A protein surface made largely of loop backbone, glycine, proline and leucine offers a binder few charged or polar side chains to pair with. Recognition has to draw on main-chain hydrogen bonds and the fit of nonpolar surfaces. This was the problem posed by a site on the bacterial tRNA(fMet)-specific endonuclease VapC, where a loop ran from a helix into a short strand, with another helix alongside.

The target sequence was: MQRYLLDTNAIIYLIGGRLAGPLPAGRYSFSVISEIELLSFPGLSAEDDQKITELLALLDRVELTQAVRFEAITLRKQKRFKLPDAIIAASAINRNATLFTNDQAFYVTSGLTVQPLKLISPS

The starting binder was a nanobody of 121 residues: QVQLQESGGGLVQAGGSLRLSCAASGTLSGILQRGWYRQAPGKEREFVAAIYGGGIISYADSVKGRFTISRDNAKNTVYLQMNSLKPEDTAVYYCAVAFVRRGSGEIAAYWGQGTQVTVSS

Structure prediction before any mutation:
Amino acid sequence: MQRYLLDTNAIIYLIGGRLAGPLPAGRYSFSVISEIELLSFPGLSAEDDQKITELLALLDRVELTQAVRFEAITLRKQKRFKLPDAIIAASAINRNATLFTNDQAFYVTSGLTVQPLKLISPS
Amino acid sequence: QVQLQESGGGLVQAGGSLRLSCAASGTLSGILQRGWYRQAPGKEREFVAAIYGGGIISYADSVKGRFTISRDNAKNTVYLQMNSLKPEDTAVYYCAVAFVRRGSGEIAAYWGQGTQVTVSS
Repeated sequence: MQRYLLDTNAIIYLIGGRLAGPLPAGRYSFSVISEIELLSFPGLSAEDDQKITELLALLDRVELTQAVRFEAITLRKQKRFKLPDAIIAASAINRNATLFTNDQAFYVTSGLTVQPLKLISPS
Repeated sequence: QVQLQESGGGLVQAGGSLRLSCAASGTLSGILQRGWYRQAPGKEREFVAAIYGGGIISYADSVKGRFTISRDNAKNTVYLQMNSLKPEDTAVYYCAVAFVRRGSGEIAAYWGQGTQVTVSS
């Protein structure tokens, strides 16, 4: 079964109705870093909090384990990643998951398979 | 297993209207996206309209204002009302659904077989 990991923006796009194509079938995960970013957003409405919480409860959380930390350290030595991005990439590698992201920072990362999200044009 | 059945396609003159239906077998829960896509000969499949799990509706720019997506959850059916049809709307229209399987982190995605819409000038 294909494994995917959603970056923070991918989760935002899914909840916000920005994805043009349906998500492919597979096993979906997210980094604990994305959970923190989403649920700590200033001014988050109770409705949006509930949407995020319900979605994440259905998916696999990748914790910041020793294995994920070691991989994130390796990634930061090899290229200049922002710390959250390094943890997200390390989480995808740890899960043998394809990372759904439109952030070009991930695209030339050794050991990481990346797939872009097709988005609906802003209206 | 979920099966999707589109209906309502056909031949219509430019300026006319059609209503597409997509009925799903069985009960769906955990719906993330359901909507309509189309593919004209020699082109890639493109997004038309979708309803997302929280009720947000999105349209492709090319159909905004002319097409309306709606749902009847009791019937597990999504509709596409297509008004002011143009020859460039000619395509096979597919419905698709993505949902989370009960009791797992697995997302399932299903596509219908498609229904032909032909708009004559």

Residues are numbered sequentially along each chain, not by an antibody convention. Nothing was assayed, and all structures and effects on binding were computed predictions. Each variant was made from the current lead and compared with it.

## Variant 1: G54T, V100Y, S104E and I107A

The predicted verdict on the variant combining G54T, V100Y, S104E and I107A was a severely impaired binder. In the starting CDR3, Val100 had rested against target Leu58, while Ile107 had paired its backbone with target Gly26 and laid its side chain on Tyr28. Binder Gly54 and Ser104 had only grazed the target. The variant could not be placed reliably on VapC, and the loss could not be assigned to any one mutation. The starting design remained the lead.

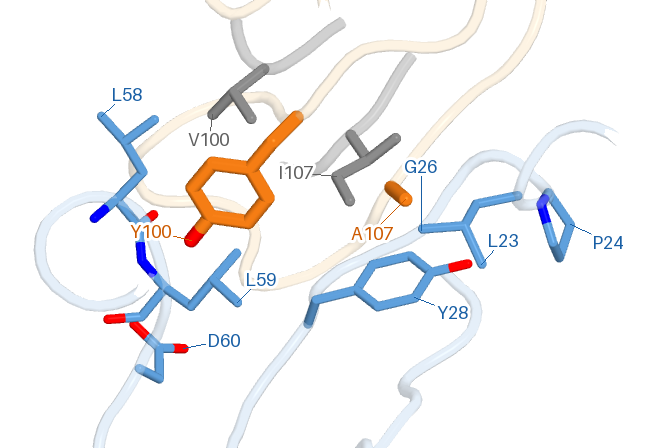
I107A and V100Y are laid onto the earlier pose near target Gly26, Tyr28 and Leu58, with old side chains gray, new ones orange and target residues blue. The close-ups each come from a single predicted structure, whose polar contacts are dashed; the text follows the consensus of the predictions, so the two can differ.

## Variant 2: A108S

Carrying A108S, the binder was predicted to bind the target more readily, and it became the current lead. This CDR3 position only brushed target Ala25, whether as alanine or serine. Elsewhere, binder Gln33 gained a hydrogen bond to the backbone of target Leu19, and binder Ala109 lost its contact with Ala25. The new hydroxyl had no evident partner on the target, so the contacts left the gain largely unexplained.

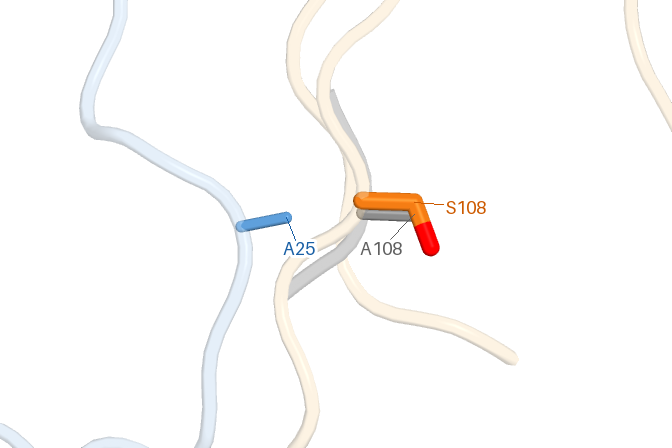
A108S is shown beside target Ala25.

## Variant 3: Y52N

The complex bearing Y52N was expected to be far looser than that of the current lead. Tyr52 in CDR2 had covered target Gly17 and hydrogen-bonded to the backbone of Leu19. Asparagine still touched Gly17 but bonded to the backbone of target Ile15 instead. Binder Gln33 also lost its packing against target Pro22, and binder Tyr37 its bond to the Ala20 backbone. Glycine leaves the main chain open to a flat ring, and a small amide was probably a poor substitute for that cover. Tyrosine was retained.

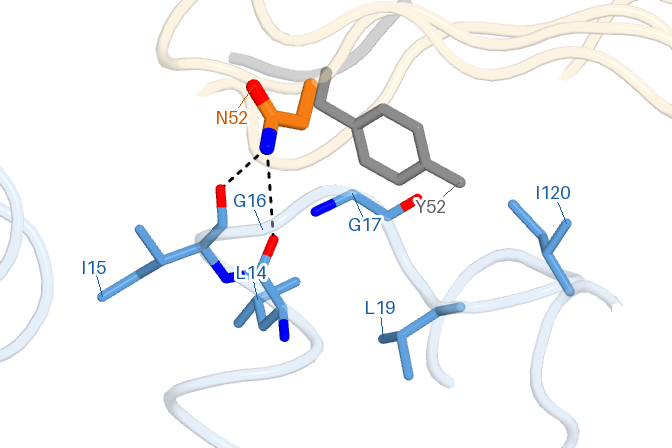
Y52N is shown with target Ile15, Gly17 and Leu19.

## Variant 4: I107T

With I107T, the modelled binder appeared to hold the target much less tightly, and the mutation was dropped. No dependable arrangement emerged to replace the one in which Ile107 met target Gly26 and Tyr28. Threonine keeps the branched shape of isoleucine but is shorter and carries a hydroxyl. Burying that polar group against Tyr28 without a partner may have been costly.

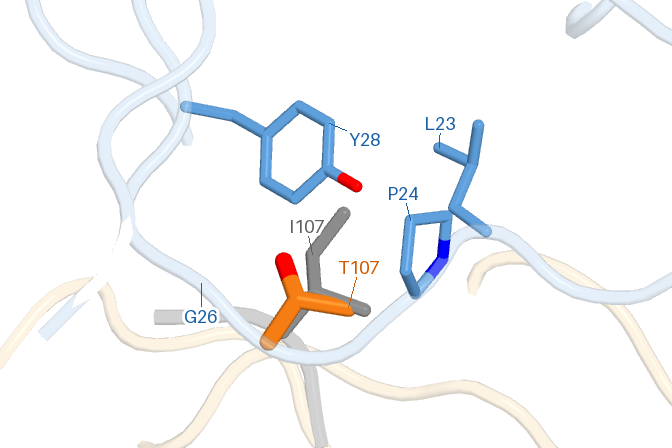
I107T is shown among target Leu23, Pro24, Gly26 and Tyr28.

## Variant 5: S104T

The S104T variant, put simply, was predicted to bind worse and was set aside. Ser104 in CDR3 had made only glancing contact with target Leu58, and threonine added an equally faint touch on target Arg27. These contacts did not account for the loss, although branching next to the backbone could have altered the preferred shape of the loop.

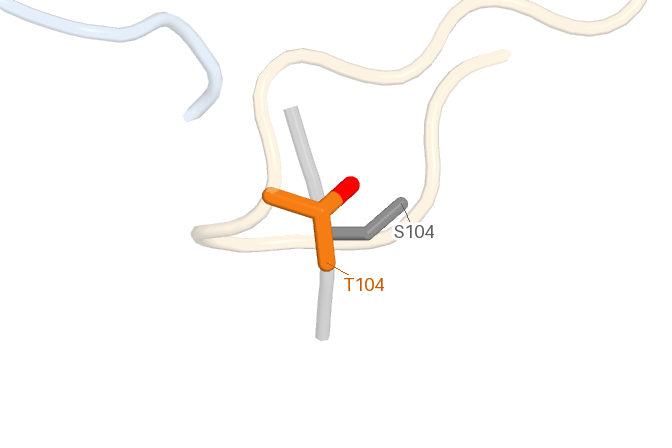
S104T is shown with no target residue close enough to be drawn.

## Variant 6: G30N

For G30N, the computed verdict was an improved binder. Gly30 in CDR1 had made no lasting contact with the target, whereas asparagine reached Leu58 on the neighboring target helix. Binder Ala109 also regained its packing against target Ala25. Even a polar side chain supplies surface for packing, and this one plausibly helped by extending the interface. G30N joined A108S in the current lead.

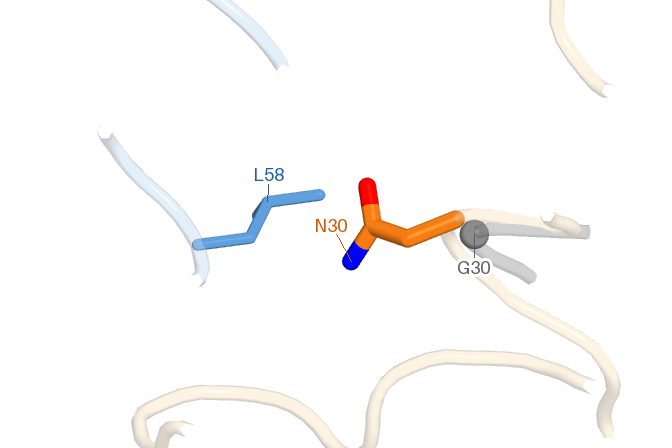
G30N is shown beside target Leu58.

## Variant 7: I107Y

Once given I107Y, the binder was predicted to engage the target far less readily. Tyrosine kept the contacts with target Gly26 and Tyr28, spread onto Pro22 and Leu23, and hydrogen-bonded to the Leu23 backbone. The nanobody shifted, however. Its Leu32, Ile56 and Ala109 picked up contacts with target Leu55, Lys51 and Pro22, respectively, while its Gln33 lost hold of Leu19 and Pro22 and its Tyr37 lost the bond to Ala20. The large ring seemed to fit only by displacing the binder, at a cost the new contacts did not repay. The lead was unchanged.

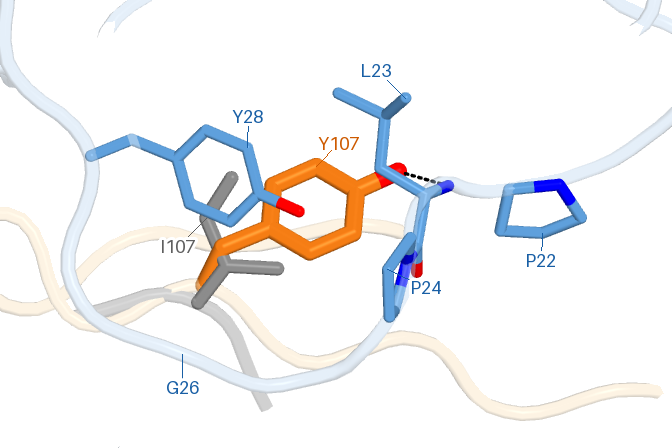
I107Y is shown with target Pro22, Leu23, Gly26 and Tyr28.

## Variant 8: G105T

The complex formed with the G105T variant was computed to be about as tight as that of the current lead. Threonine preserved the main-chain hydrogen bond between this CDR3 position and target Tyr28, and it added packing against target Leu59 and Asp60. Binder Gln33 exchanged a bond to the backbone of target Leu19 for one to Gly21. There was apparently room for a small side chain but no net reward, and glycine stayed.

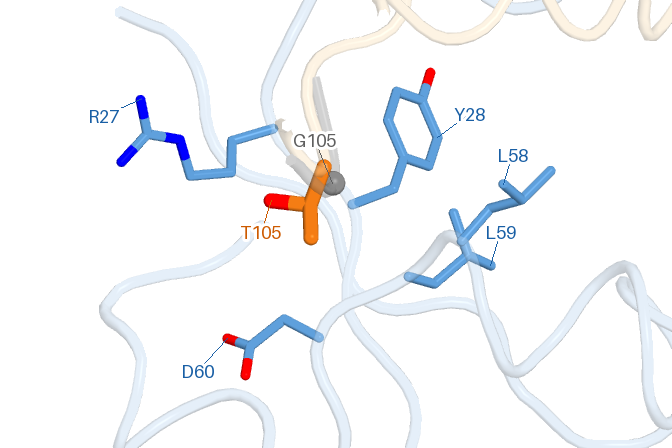
G105T is shown with target Tyr28, Leu59 and Asp60.

## Variant 9: I107V

With I107V, the binder appeared in the prediction to bind more tightly, and the mutation was carried forward. Valine made the same backbone bond to target Gly26 and the same contact with Tyr28 as isoleucine, so the contacts alone did not explain the gain. One carbon fewer may have eased a close fit. Valine is also nearly identical to threonine in shape, which suggested that polarity had been the trouble with I107T.

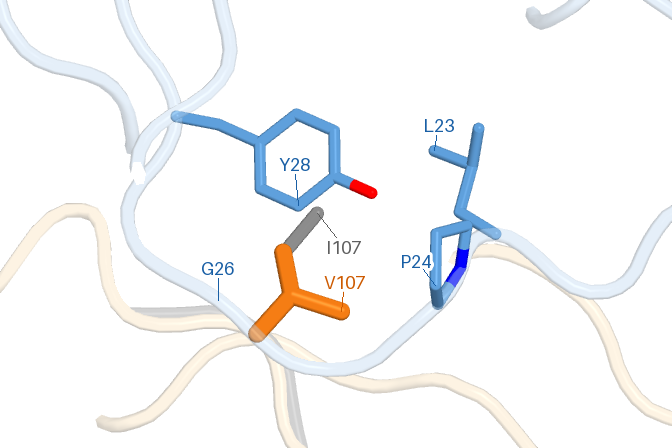
I107V is shown among target Leu23, Pro24, Gly26 and Tyr28.

## Variant 10: Y59G

The upshot for Y59G was that predicted binding stayed about the same. Binder Tyr59, at the end of CDR2, had only skimmed target Ile120, and glycine did likewise. Removing the whole ring with so little effect implied that it contributed little to recognition. The lead kept its tyrosine.

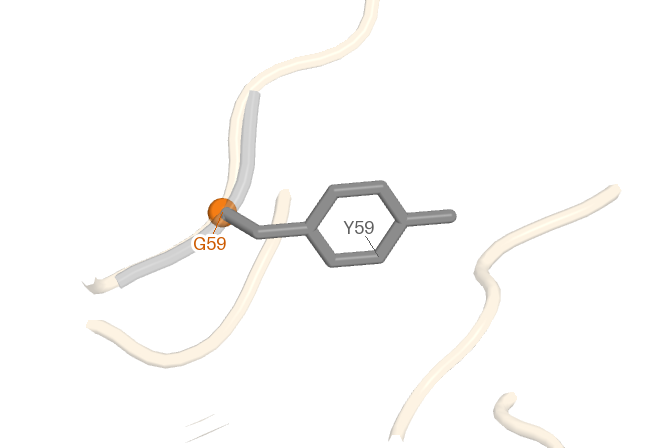
Y59G is shown with no target residue near enough to appear.

## Variant 11: S108N

The S108N variant was entered, on prediction, as an equivalent binder. Asparagine, like serine, lay at the margin of the interface in faint contact with target Ala25. Its longer polar side chain found no new partner on the target, and Ser108 was retained.

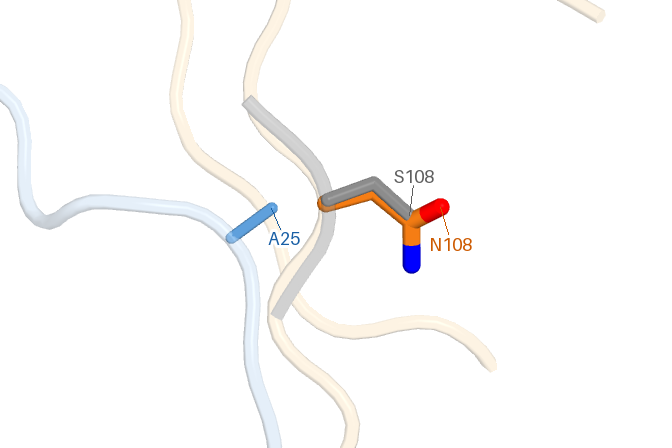
S108N is shown beside target Ala25.

## Variant 12: Y52F, I56V, S104P and A109R

Bearing Y52F, I56V, S104P and A109R, the binder was expected to bind the target more readily, and all four mutations passed into the current lead. In CDR2, Phe52 gave up the tyrosine's hydrogen bond to target Leu19 but lay against Leu14, Gly17 and Leu19, a patch suited to a nonpolar ring. Val56 kept only light contacts where isoleucine had packed against target Gly16.

In CDR3, Pro104 preserved a backbone hydrogen bond to target Arg27 that serine had by then acquired, and it added packing against Arg27 and Asp60. Ala109 had rested on target Pro24 and Ala25, whereas arginine lay along Pro22 and Pro24 and bonded to the Pro22 backbone. Against these gains, binder Gln33 lost its bond to target Leu19, and binder Tyr37 its contacts with Ala20 and Gly21. Broader packing and a stiffer loop may have outweighed the losses, but no single mutation could be credited.

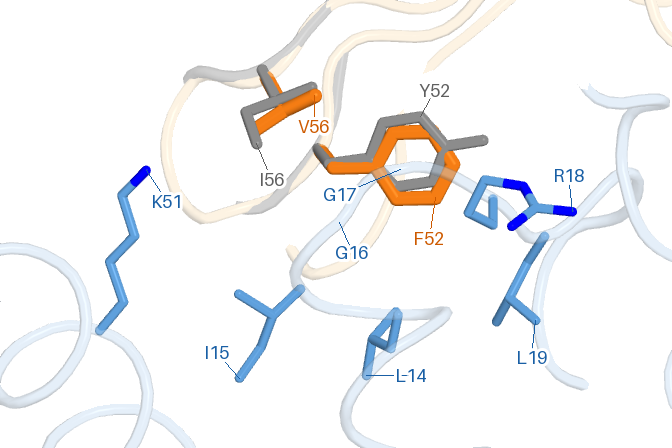
Y52F and I56V are shown with target Leu14, Gly16, Gly17, Leu19 and Lys51.

## Variant 13: Y59F

The modelled complex bearing Y59F was likely no different in strength from that of the current lead. Phenylalanine, like tyrosine, scarcely reached target Ile120. Together with Y59G, this indicated that neither the hydroxyl nor the ring mattered much at the interface. The mutation was not kept.

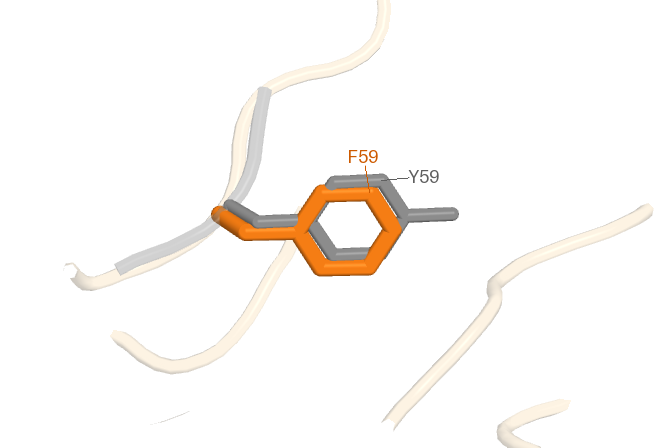
Y59F is shown without target residues, none being close enough to draw.

## Variant 14: R109L

With R109L, the binder was predicted to hold the target about as tightly as before. Leucine lost the arginine's hydrogen bond to the backbone of target Pro22 but still packed against that residue, and it touched Ala25 in place of Pro24. Binder Ala96 lost its own contact with Pro22. The charge and hydrogen bond of arginine therefore seemed dispensable when another side chain covered the proline. Arg109 stayed in the lead.

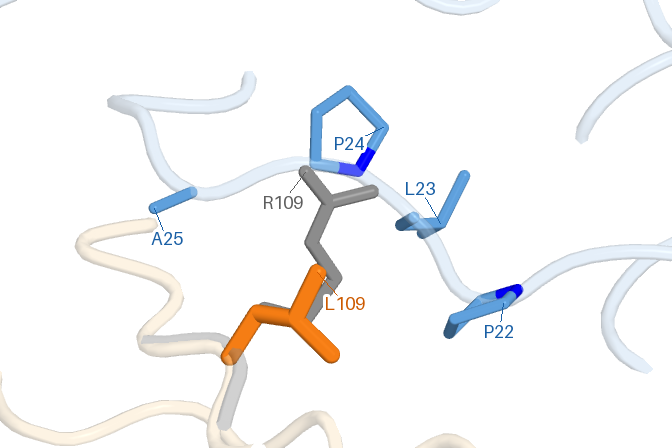
R109L is shown along target Pro22, Leu23, Pro24 and Ala25.

## Variant 15: V107F

The V107F variant, in short, was computed to bind far worse and was discarded. Valine had sat against target Tyr28 with its backbone bonded to Gly26, but with phenylalanine no credible binding geometry was found. As with tyrosine, an aromatic ring was probably too bulky for a position held so close to the target strand.

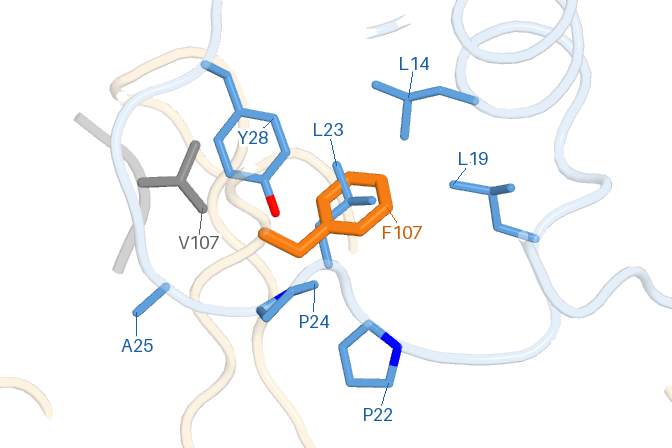
V107F is laid onto the earlier pose near target Leu14, Pro22, Leu23 and Tyr28.

## Variant 16: G105K

The predicted verdict on G105K was an impaired binder, and the current lead stood. Gly105 had been making main-chain hydrogen bonds with target Tyr28 and Leu58. Lysine lost these, bonding instead to the backbone of target Ala57 and leaning on Leu58. Binder Gln33 and Tyr37 recovered their bonds to the target loop, and binder Arg109 touched Ala25 but lost its bond to Pro22. Binder Leu32 and Pro104 also parted from target Leu14 and Asp60, respectively. Since threonine had kept the Tyr28 bond and been tolerated, disrupted backbone pairing was a plausible cause.

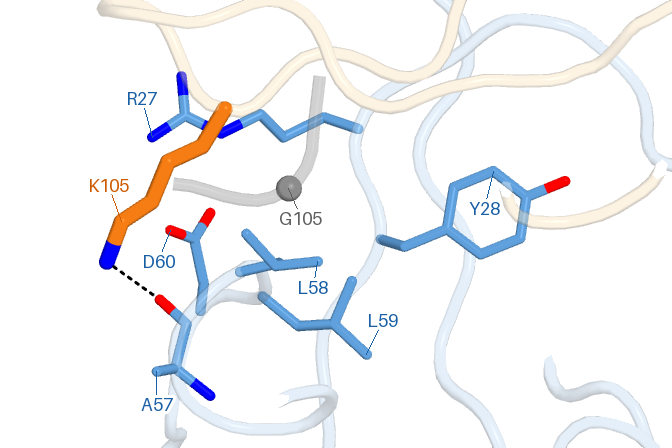
G105K is shown with target Tyr28, Ala57, Leu58 and Asp60.

## The final design and the demands of the site

The best design overall was variant 12, which carried G30N, Y52F, I56V, S104P, I107V, A108S and A109R. It was predicted to bind far better than the starting nanobody, and its interface was modelled with confidence.

Its sequence was: QVQLQESGGGLVQAGGSLRLSCAASGTLSNILQRGWYRQAPGKEREFVAAIFGGGVISYADSVKGRFTISRDNAKNTVYLQMNSLKPEDTAVYYCAVAFVRRGPGEVSRYWGQGTQVTVSS

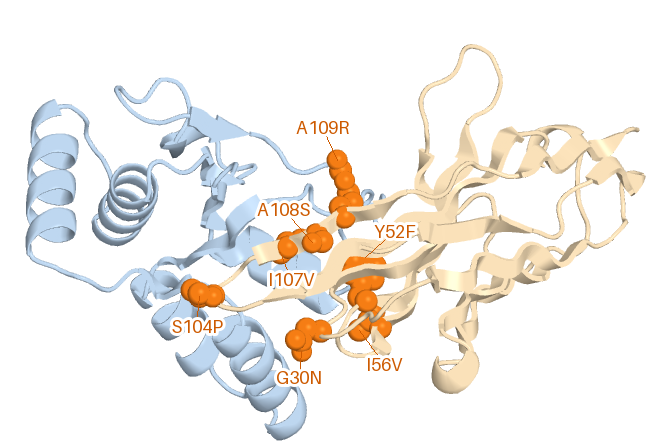
The whole final complex is shown with the target pale blue, the binder pale orange and the side chains that differ from the start as orange spheres.

The predictions favored a binder that paired with the target's exposed backbone and covered the nonpolar groups beside it. In CDR3, Gly105 and Val107 bonded main chain to main chain with target Tyr28 and Gly26. Position 107 called for a compact, branched, nonpolar side chain, with valine preferred to isoleucine, while position 105 accepted glycine or threonine. In CDR2, position 52 was best served by an aromatic ring over target Gly17, and in CDR1, asparagine at position 30 reached target Leu58 and outperformed glycine.

Target Pro22 was surrounded by binder Gln33, Tyr37, Ala96, Trp111 and residue 109, where arginine and leucine served about equally. Binder Gln33 and Ser58 also bonded to the backbone of the target loop, and binder Phe47 covered Ala20 and Ile120, although these three were never varied. At the margins, binder position 59 was indifferent to the changes tried, and position 108 did as well with asparagine as with serine.

The predictions argued against threonine or an aromatic ring at binder position 107, a small amide at 52, lysine at 105 and threonine at 104. Above all, they disfavored added bulk that gained contacts at the price of shifting the binder or breaking its backbone pairing with the target strand.